# Side-chain choices for a minibinder against a Calothrix helix-turn-helix protein

The target is a helix-turn-helix domain protein from Calothrix sp. PCC 6303, and the sequence here may be just one domain of it. The site is a mostly helical, largely hydrophobic surface, bordered by loops and charged residues.

Target sequence: MHISYMKLGYNDCSPLGQFILKYLREEDLTLKDLATKSGLTRPGLRSMLEKRGSPTETSLIKLAKGMGVSPRLLLQLKHQNEIENPITPDAIDLFLKAVEELIKVFTEVTKNLPEGKRLDKDEILLLAVKSARLIDY

Starting binder, 84 residues in three helices: MNKKQLLRVAAALFHFLKELFKVVKKRGDKELQLEVLKMFNSVITKVEKEMLEQADDDDVDEVKEFFKFMKEEIKEIKEEVKEE

The predicted pose of the binder on its target:
């Protein structure tokens, strides 16, 4: 067992997480082994085990290939978890406070770089919006 | 805010930081990359403190464990940058 999921009890996992843990046990694989087989990062796969996880459809398709199962099954398990664990505005606000801090610091650190090498506020916000969609899913 | 909400925010933050670093790695030199990784740790520490203030006592260990994992990943990236 890889350390990343050993501290998470089975009943604390999402429906998708429970399915993944059963697969790992049956195939005698670590979480790292499955991440490698699926072309996923270990932290990305680890987050899928938890009720808080919100994997992208692309990530689920990759995982399904690595597991040899239907992507439709994994999407159904993800949808079930989202119904049981809706996100709140307070959670989004906490994420946005962190983004605001990063924007402030990045603006100061990069302001003297050539224009083509700067990461401006709009680019940072776009990345943040894309990442916040993972909270919602 | 409950444990499920806090950990979803933490996971989204980690994803955001990873995507942001891909851009920094593409555009910045080694010095900028290391400075950005220091900033990631600072922001992560501030967010962890705020989440722990909102977490129930029973959830504190799980929040701390996830942030420890994030910090360890950032440390590994930092060491790779220094060695290259």
């Amino acid at each position: 067992m890889h350390i990343s999921y050993m501290k998470l009890g089975y009943n604390d996992c999402s429906p998708l997480g429970q399915f993944i843990l059963k697969y790992l046990r049956e195939e005698d694989l670590t979480l790292k082994d499955l991440a490698t087989k699926s072309g996923l990062t270990r932290p990305g796969l680890r987050s899928m085990l938890e009720k808080r996880g919100s994997p992208t459809e692309t990530s689920l398709i990759k995982l399904a290939k690595g597991m040899g199962v239907s992507p439709r099954l994994l999407l159904q398990l993800k949808h079930q978890n989202e119904i049981e664990n809706p996100i709140t505005p307070d959670a989004i606000d906490l994420f946005l406070k962190a983004v605001e801090e990063l924007i402030k610091v990045f603006t100061e650190v990069t302001k003297n770089l050539p224009e083509g090498k700067r990461l401006d506020k709009d680019e940072i916000l776009l990345l943040a919006v894309k990442s916040a969609r993972l909270i919602d899913y | 805010m409950n444990k499920k909400q806090l950990l979803r925010v933490a996971a989204a933050l980690f994803h955001f930081l990873k995507e942001l670093f891909k851009v920094v790695k593409k555009r910045g030199d080694k010095e900028l990359q290391l400075e950005v990784l220091k900033m990631f740790n600072s922001v992560i520490t501030k967010v962890e403190k705020e989440m722990l203030e909102q977490a129930d006592d029973d959830d504190v260990d799980e929040v701390k464990e996830f942030f420890k994992f994030m910090k360890e990943e950032i440390k590994e990236i930092k060491e790779e940058v220094k060695e290259e």

All structures and binding outcomes described here are computed predictions, with nothing measured. Each step makes one or two swaps in the baseline, meaning the best binder so far.

## Outer contacts and the first half of helix 1

Step 1 is F69Y in binder helix 3, where Phe69 rests against target Pro43. Predicted affinity is about the same, so the baseline stays. Tyr69 keeps the proline contact, and its hydroxyl appears to add little.

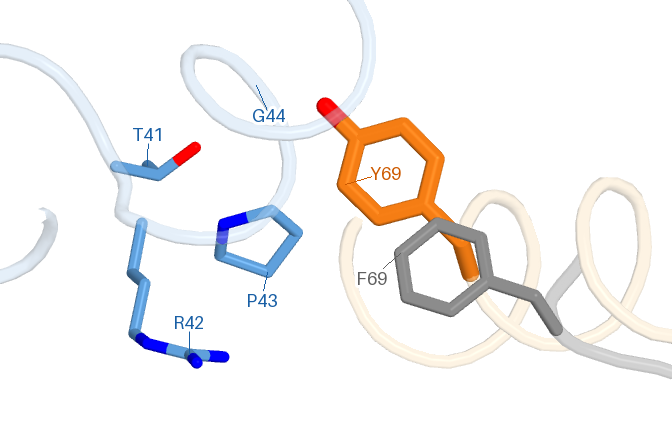
F69Y, with the old side chain in gray, the new one in orange and target Thr41, Arg42, Pro43 and Gly44 in blue. These views use one predicted model apiece and draw its polar contacts as dashes; the text goes by what most predictions agree on, which may be fewer bonds.

Step 2, H15N, replaces a helix 1 histidine that lies against target Leu134. Predicted affinity increases, and Asn15 joins the baseline. The asparagine only grazes target Ser131 and Leu134, while binder Arg8 loses a hydrogen bond to the backbone of target Ile135. A smaller polar residue may fit more easily here, but the contacts don't explain the gain.

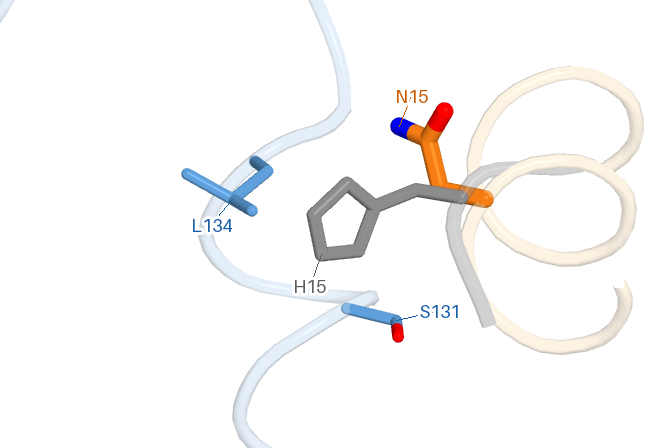
H15N beside target Ser131 and Leu134.

Step 3 is R8Y. In the current baseline, Arg8 touches target Ile135 and forms a salt bridge with Asp136. The modelled interaction gets weaker, and the swap is dropped. Tyr8 meets target Ile87 and hydrogen-bonds to the backbone of Ala132. In this background, those contacts may not repay the lost charge pair.

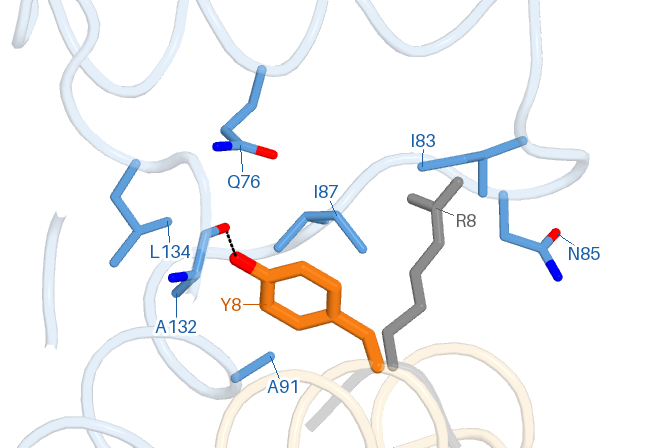
R8Y among target residues including Asn85, Ile87, Ala132 and Leu134.

Step 4, E65K, reverses the charge of a helix 3 residue with no lasting target contact. The swap is expected to hurt, so Glu65 stays. Lys65 finds no partner either. Elsewhere, binder Asn15 gains a hydrogen bond to target Ser131, and binder Glu50 loses its salt bridge to target Lys97. The cause seems indirect, possibly longer-range electrostatics.

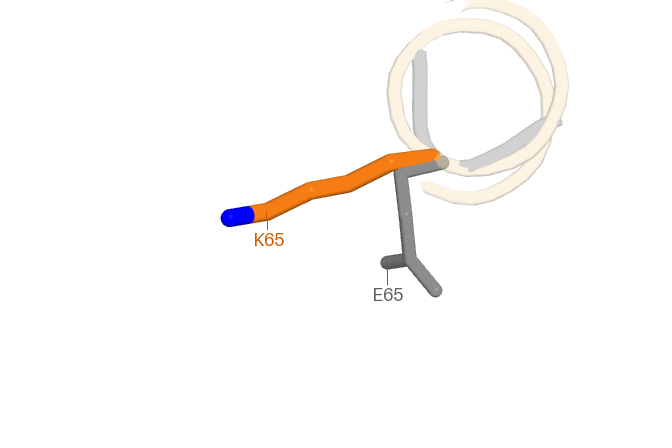
E65K, with the old binder overlaid on the new pose and no target residue near enough to draw.

## The hydrophobic centre

Step 5 is F16Y. Binder Phe16 sits among target Phe95, Val99, Leu102, Ile124, Leu127 and Ala128, and its backbone hydrogen-bonds to Ser131. Predicted affinity is lower, and the baseline stands. Tyr16 keeps much of the packing and bonds to the backbone of target Ile124, but loses Phe95. Burying a hydroxyl in such an oily pocket probably costs more than the bond returns.

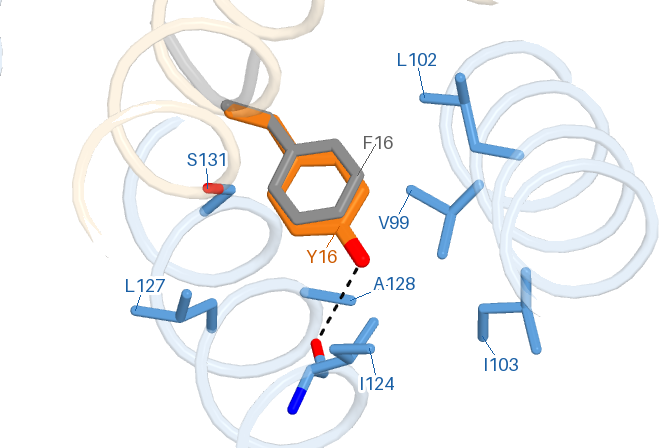
F16Y near target Val99, Leu102, Ile124 and Leu127, with the old binder overlaid on the new pose.

Step 6, F16L/V23I, changes the same pocket residue along with binder Val23, which touches target Leu119. Predicted affinity hardly moves, and neither swap is kept. Leu16 reaches only target Leu102, Leu127 and Ala128, while Ile23 still meets Leu119. The pocket apparently accepts a smaller hydrophobe, although the two swaps could be offsetting each other.

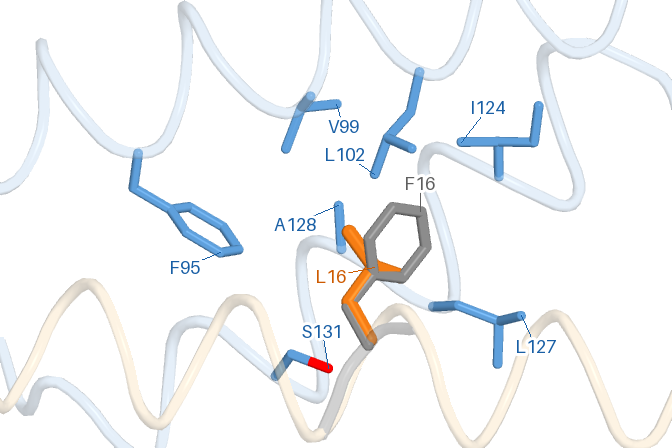
F16L near target Phe95, Leu102, Leu127 and Ala128, with the old binder overlaid on the new pose.

Step 7, F16L/V43F, pairs that leucine with a swap in helix 2, where Val43 touches only target Leu102. Predicted affinity increases greatly, and both swaps enter the baseline. Phe43 spreads across target Ala98, Glu101 and Leu102, while Leu16 packs as in step 6. Binder Leu13 now reaches target Ala98, and binder Leu20 reaches target Leu102 and Ile124. Among the losses is the salt bridge from binder Arg27 to target Glu123.

Since F16L brings no gain alongside V23I, the likeliest explanation is that the ring fills space valine leaves empty. V43F is not tested alone, however, and the two swaps may cooperate.

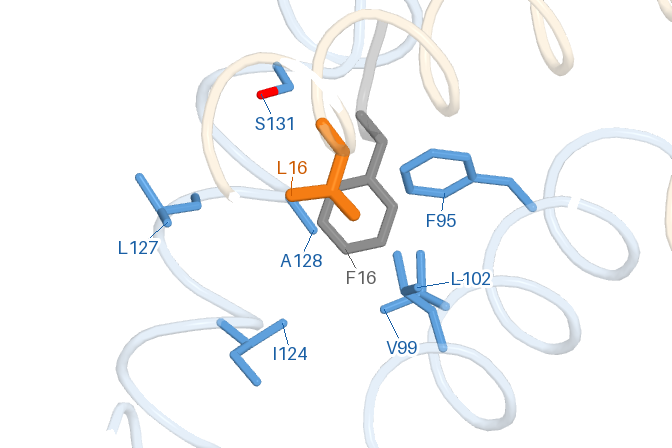
F16L surrounded by target Phe95, Val99, Leu102, Ile124, Leu127 and Ala128.

## The binder's N-terminal end and flanks

Step 8 is Q5N/E76K. Binder Gln5 hydrogen-bonds to the backbone of target Pro86 and Thr88 and touches Ile87, Thr88 and Ala91. Binder Glu76 has no stable contact. The modelled interaction is essentially unchanged, and the baseline stays. The shorter Asn5 retains only target Ala91, and Lys76 remains unengaged. New packing of binder Arg8 and Ala12 against target Ile135 may make up for the lost bonds.

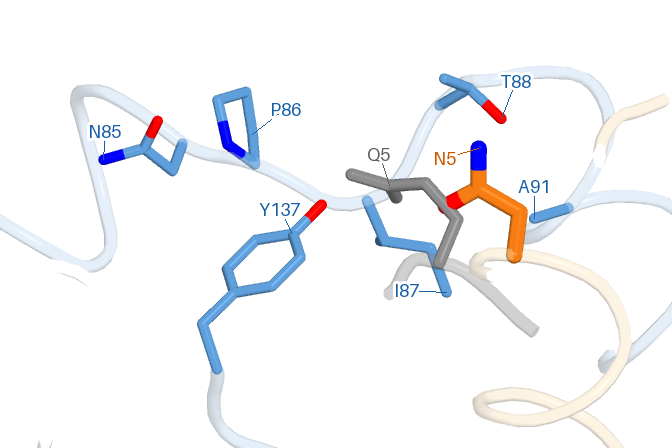
Q5N beside target Pro86, Ile87, Thr88 and Ala91.

Step 9, Q5A/M39Y, changes that glutamine together with binder Met39, which lies across target Leu102, Val105, Phe106 and Val109. Predicted affinity decreases, and both are discarded. Ala5 merely brushes target Thr88 and Ala91. Tyr39 hydrogen-bonds to target Glu101 but gives up Val109, as does binder Glu35. Either the missing loop bonds or a rigid ring in place of flexible methionine could be responsible.

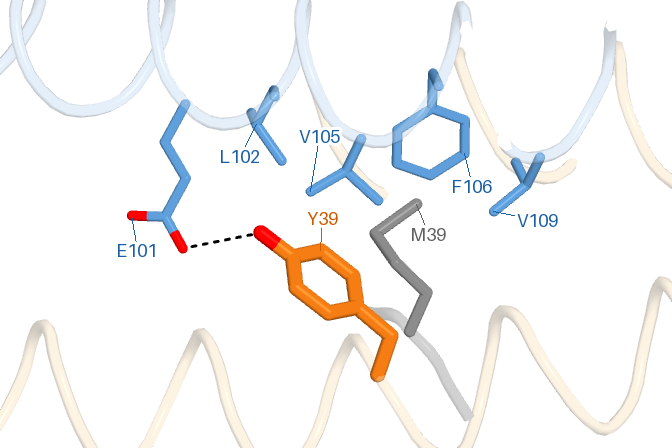
M39Y against target Glu101, Leu102, Val105, Phe106 and Val109.

Step 10 is K4E/R8Y. Binder Lys4 lies against target Arg52, while binder Arg8 now touches target Ile87 and bonds to the backbone of Asn85. The modelled interaction gets stronger, and the pair is carried forward. Glu4 only skims target Arg52. Tyr8 packs against Arg52 and Ile87 and hydrogen-bonds to the backbone of target Ala132.

Removing positive charges near the target's arginine may ease repulsion and let the ring settle against it. Also, the Arg8 replaced here has no salt bridge to lose, unlike in step 3. Because the background has changed too, K4E cannot take sole credit.

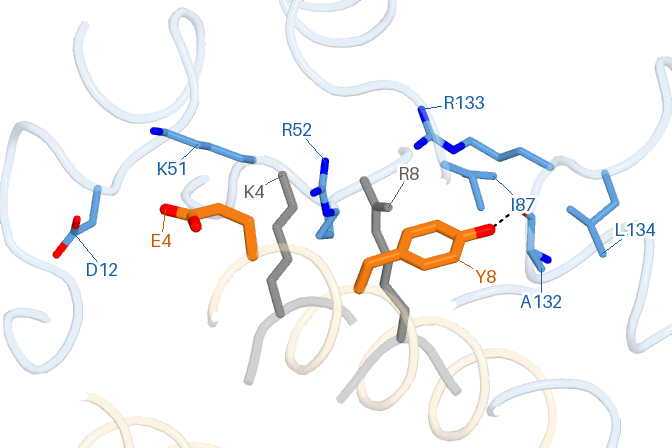
K4E/R8Y near target Lys51, Arg52, Ile87 and Ala132.

Step 11, E62Y, alters a helix 3 glutamate that makes no persistent target contact. Predicted affinity stays level, and Glu62 remains. The tyrosine makes none either, so the ring presumably has nothing to contribute from here.

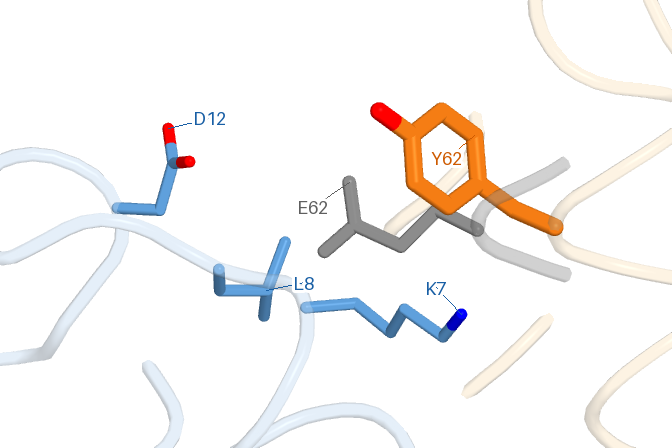
E62Y with target Lys7, Leu8 and Asp12.

Step 12 is Q5T/E35D. Binder Gln5 now bonds to both the backbone and side chain of target Thr88 and touches Ala91, while binder Glu35 leans on target Val109. Predicted affinity is much lower, and the baseline holds. Neither new residue keeps a steady contact, the binder shifts, and its Met1 leaves target Ala91. Both side chains may be too short to reach their partners, though their effects can't be separated.

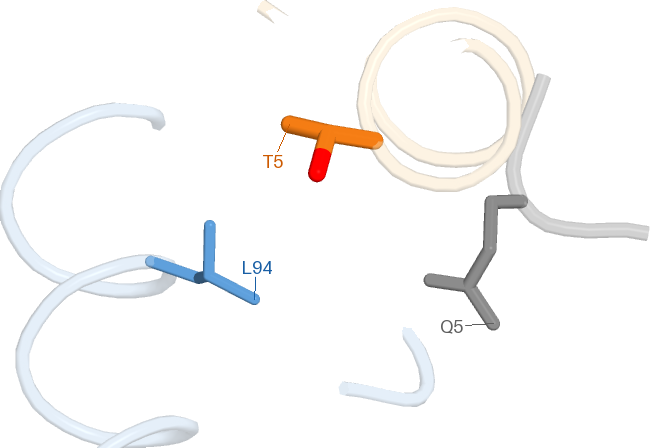
Q5T with target Leu94, the old binder overlaid on the new pose.

## The target helix from Phe95 to Val109

Step 13 is L20F. Binder Leu20 nestles between target Leu102, Phe106 and Ile124. The swap is expected to hurt badly and is dropped. Phe20 contacts target Phe106, Val109 and Leu119 in a shifted pose. Binder Val24 loses target Phe106, and binder Leu32 and Glu35 lose target Val109. The ring seems too bulky for the leucine's space and may push the binder out of register.

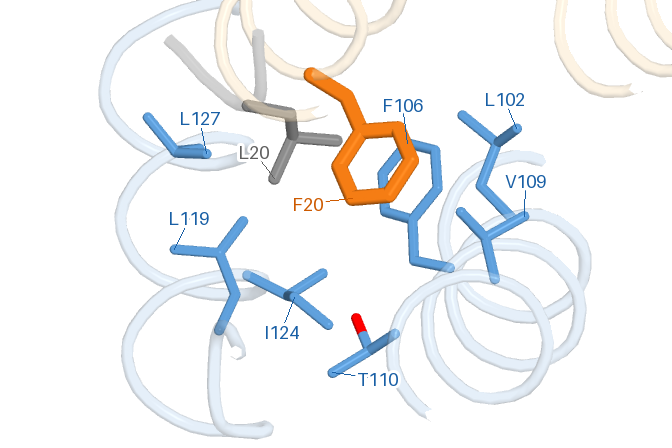
L20F among target Leu102, Phe106, Val109, Leu119 and Ile124.

Step 14, N15S/L20I, changes the same leucine plus binder Asn15, which lightly touches target Ser131. Predicted affinity decreases, so neither is kept. Ser15 is just as marginal a contact. Ile20 holds target Leu102 and Phe106 but trades Ile124 for Leu119. Branching nearer the backbone may suit this pocket less well, although the serine could share the blame.

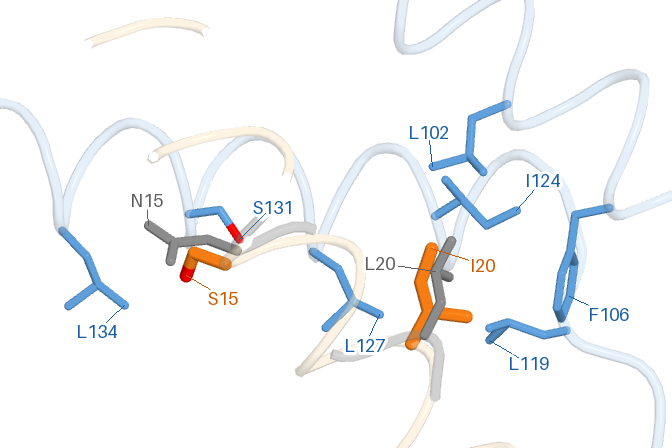
N15S/L20I with target Leu102, Phe106, Leu119, Ile124 and Ser131.

Step 15 is L13Q/F43I. Binder Leu13 touches target Phe95 and Ala98, and binder Phe43 covers target Ala98, Glu101 and Leu102. The modelled interaction gets far weaker, and the pair is set aside. Gln13 keeps the same neighbours but puts a polar amide among them, while Ile43 reaches only Leu102. Both plausibly erode the hydrophobic centre.

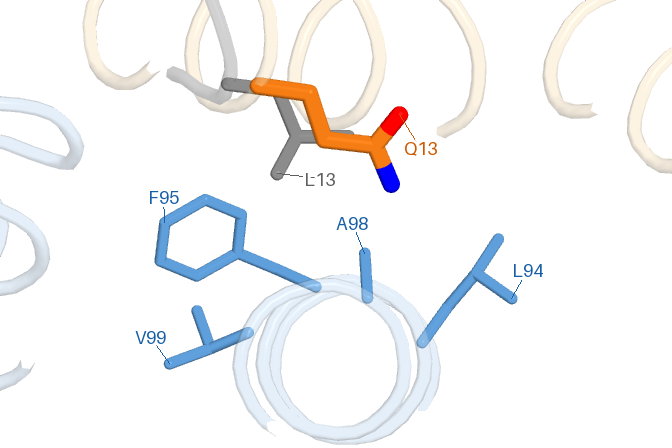
L13Q beside target Leu94, Phe95, Ala98 and Val99.

Step 16, L20E, returns to the leucine between target Leu102, Phe106 and Ile124. Predicted affinity decreases sharply, and Leu20 stays. The variant cannot be placed reliably on the target, so its contacts are unknown. The likely problem is the cost of stripping water from a carboxylate in a nonpolar pocket.

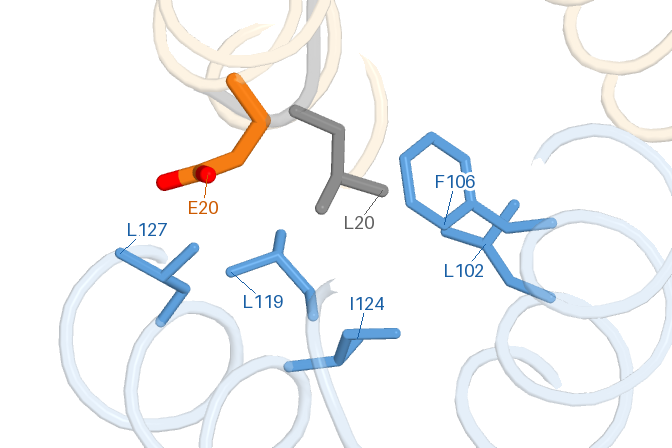
L20E overlaid on the earlier design's pose, near target Leu102, Phe106 and Ile124.

Step 17 is V24S/E65Q. Binder Val24 rests on target Phe106, and binder Glu65 just grazes target Lys7. Predicted affinity is far lower, and the baseline is retained. Neither replacement holds a contact, and the pose moves. Binder Leu20 loses target Leu102, and binder Lys46 loses its salt bridge to target Glu101. Taking hydrophobic cover off Phe106 is a plausible cause, but step 4 suggests position 65 can matter too.

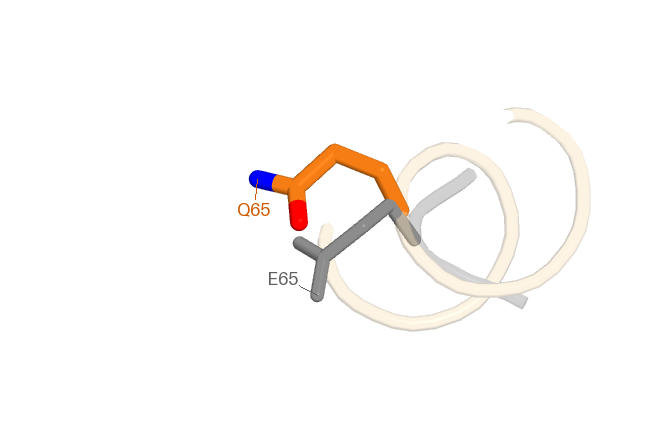
E65Q, with the old binder overlaid on the new pose and no target residue within drawing range.

Step 18 makes F43I alone, replacing the ring over target Ala98, Glu101 and Leu102. The modelled interaction becomes much weaker, so Phe43 stays. Ile43 touches Glu101 and Leu102 but misses Ala98, and binder Leu13 loses target Phe95 and Ala98. This isolates position 43 and suggests that the ring both covers the target helix and supports its neighbour's packing.

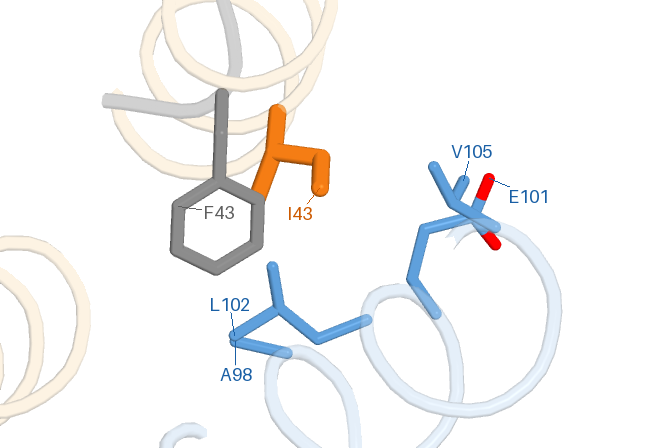
F43I against target Ala98, Glu101, Leu102 and Val105.

## Helix 3 beside target Pro43

Step 19 applies F69Y to the current baseline, where Phe69 still touches target Pro43. Predicted affinity is about unchanged, and the swap is not adopted. This time Tyr69 has no lasting target contact, which suggests the proline contact contributes little.

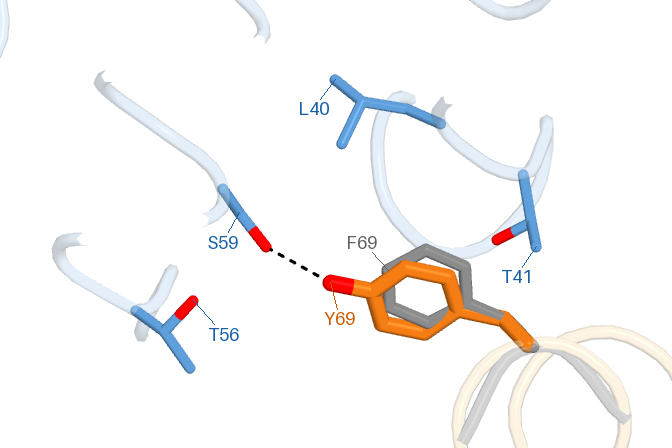
F69Y near target Leu40, Thr41, Thr56 and Ser59, with the old binder overlaid on the new pose.

## The whole interface

The best design is the baseline from step 10, carrying K4E/R8Y/H15N/F16L/V43F. Its predicted affinity is far higher than the starting binder's, and its interface is modelled with confidence.

Final sequence: MNKEQLLYVAAALFNLLKELFKVVKKRGDKELQLEVLKMFNSFITKVEKEMLEQADDDDVDEVKEFFKFMKEEIKEIKEEVKEE

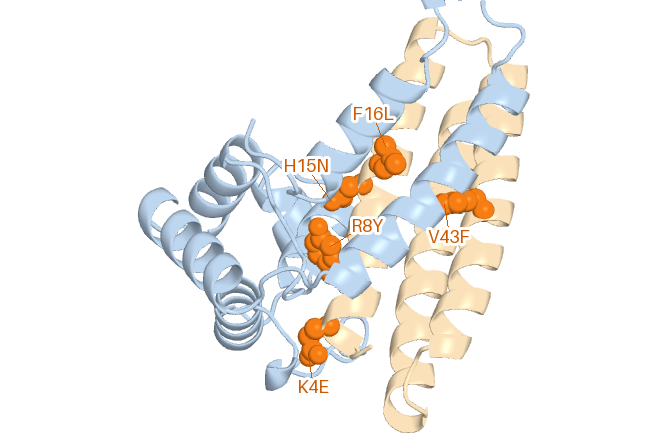
The final complex, with the target in pale blue, the binder in pale orange and the side chains changed by K4E/R8Y/H15N/F16L/V43F as orange spheres.

The predictions favor a closely fitted hydrophobic face on binder helices 1 and 2, covering target Phe95, Ala98, Leu102, Phe106 and Val109. The clearest preferences are phenylalanine at binder position 43 and leucine at 20. Leucine or phenylalanine suits position 16. Binder Leu13, Val24 and Met39 look worth keeping, though that evidence comes from paired swaps.

At the rim, the predictions favor asparagine over histidine at binder position 15, and Tyr8 together with Glu4 beside target Arg52. They also lean toward keeping the reach of binder Gln5 and Glu35, although Asn5 is tolerated in one pairing. None of the helix 3 swaps offers a predicted gain.

The changes to avoid, all expected to hurt, are a ring or a negative charge at binder position 20, a smaller branched residue at 43, tyrosine at 16 and lysine at 65. Polar residues at 13 and 24 are probably best avoided as well.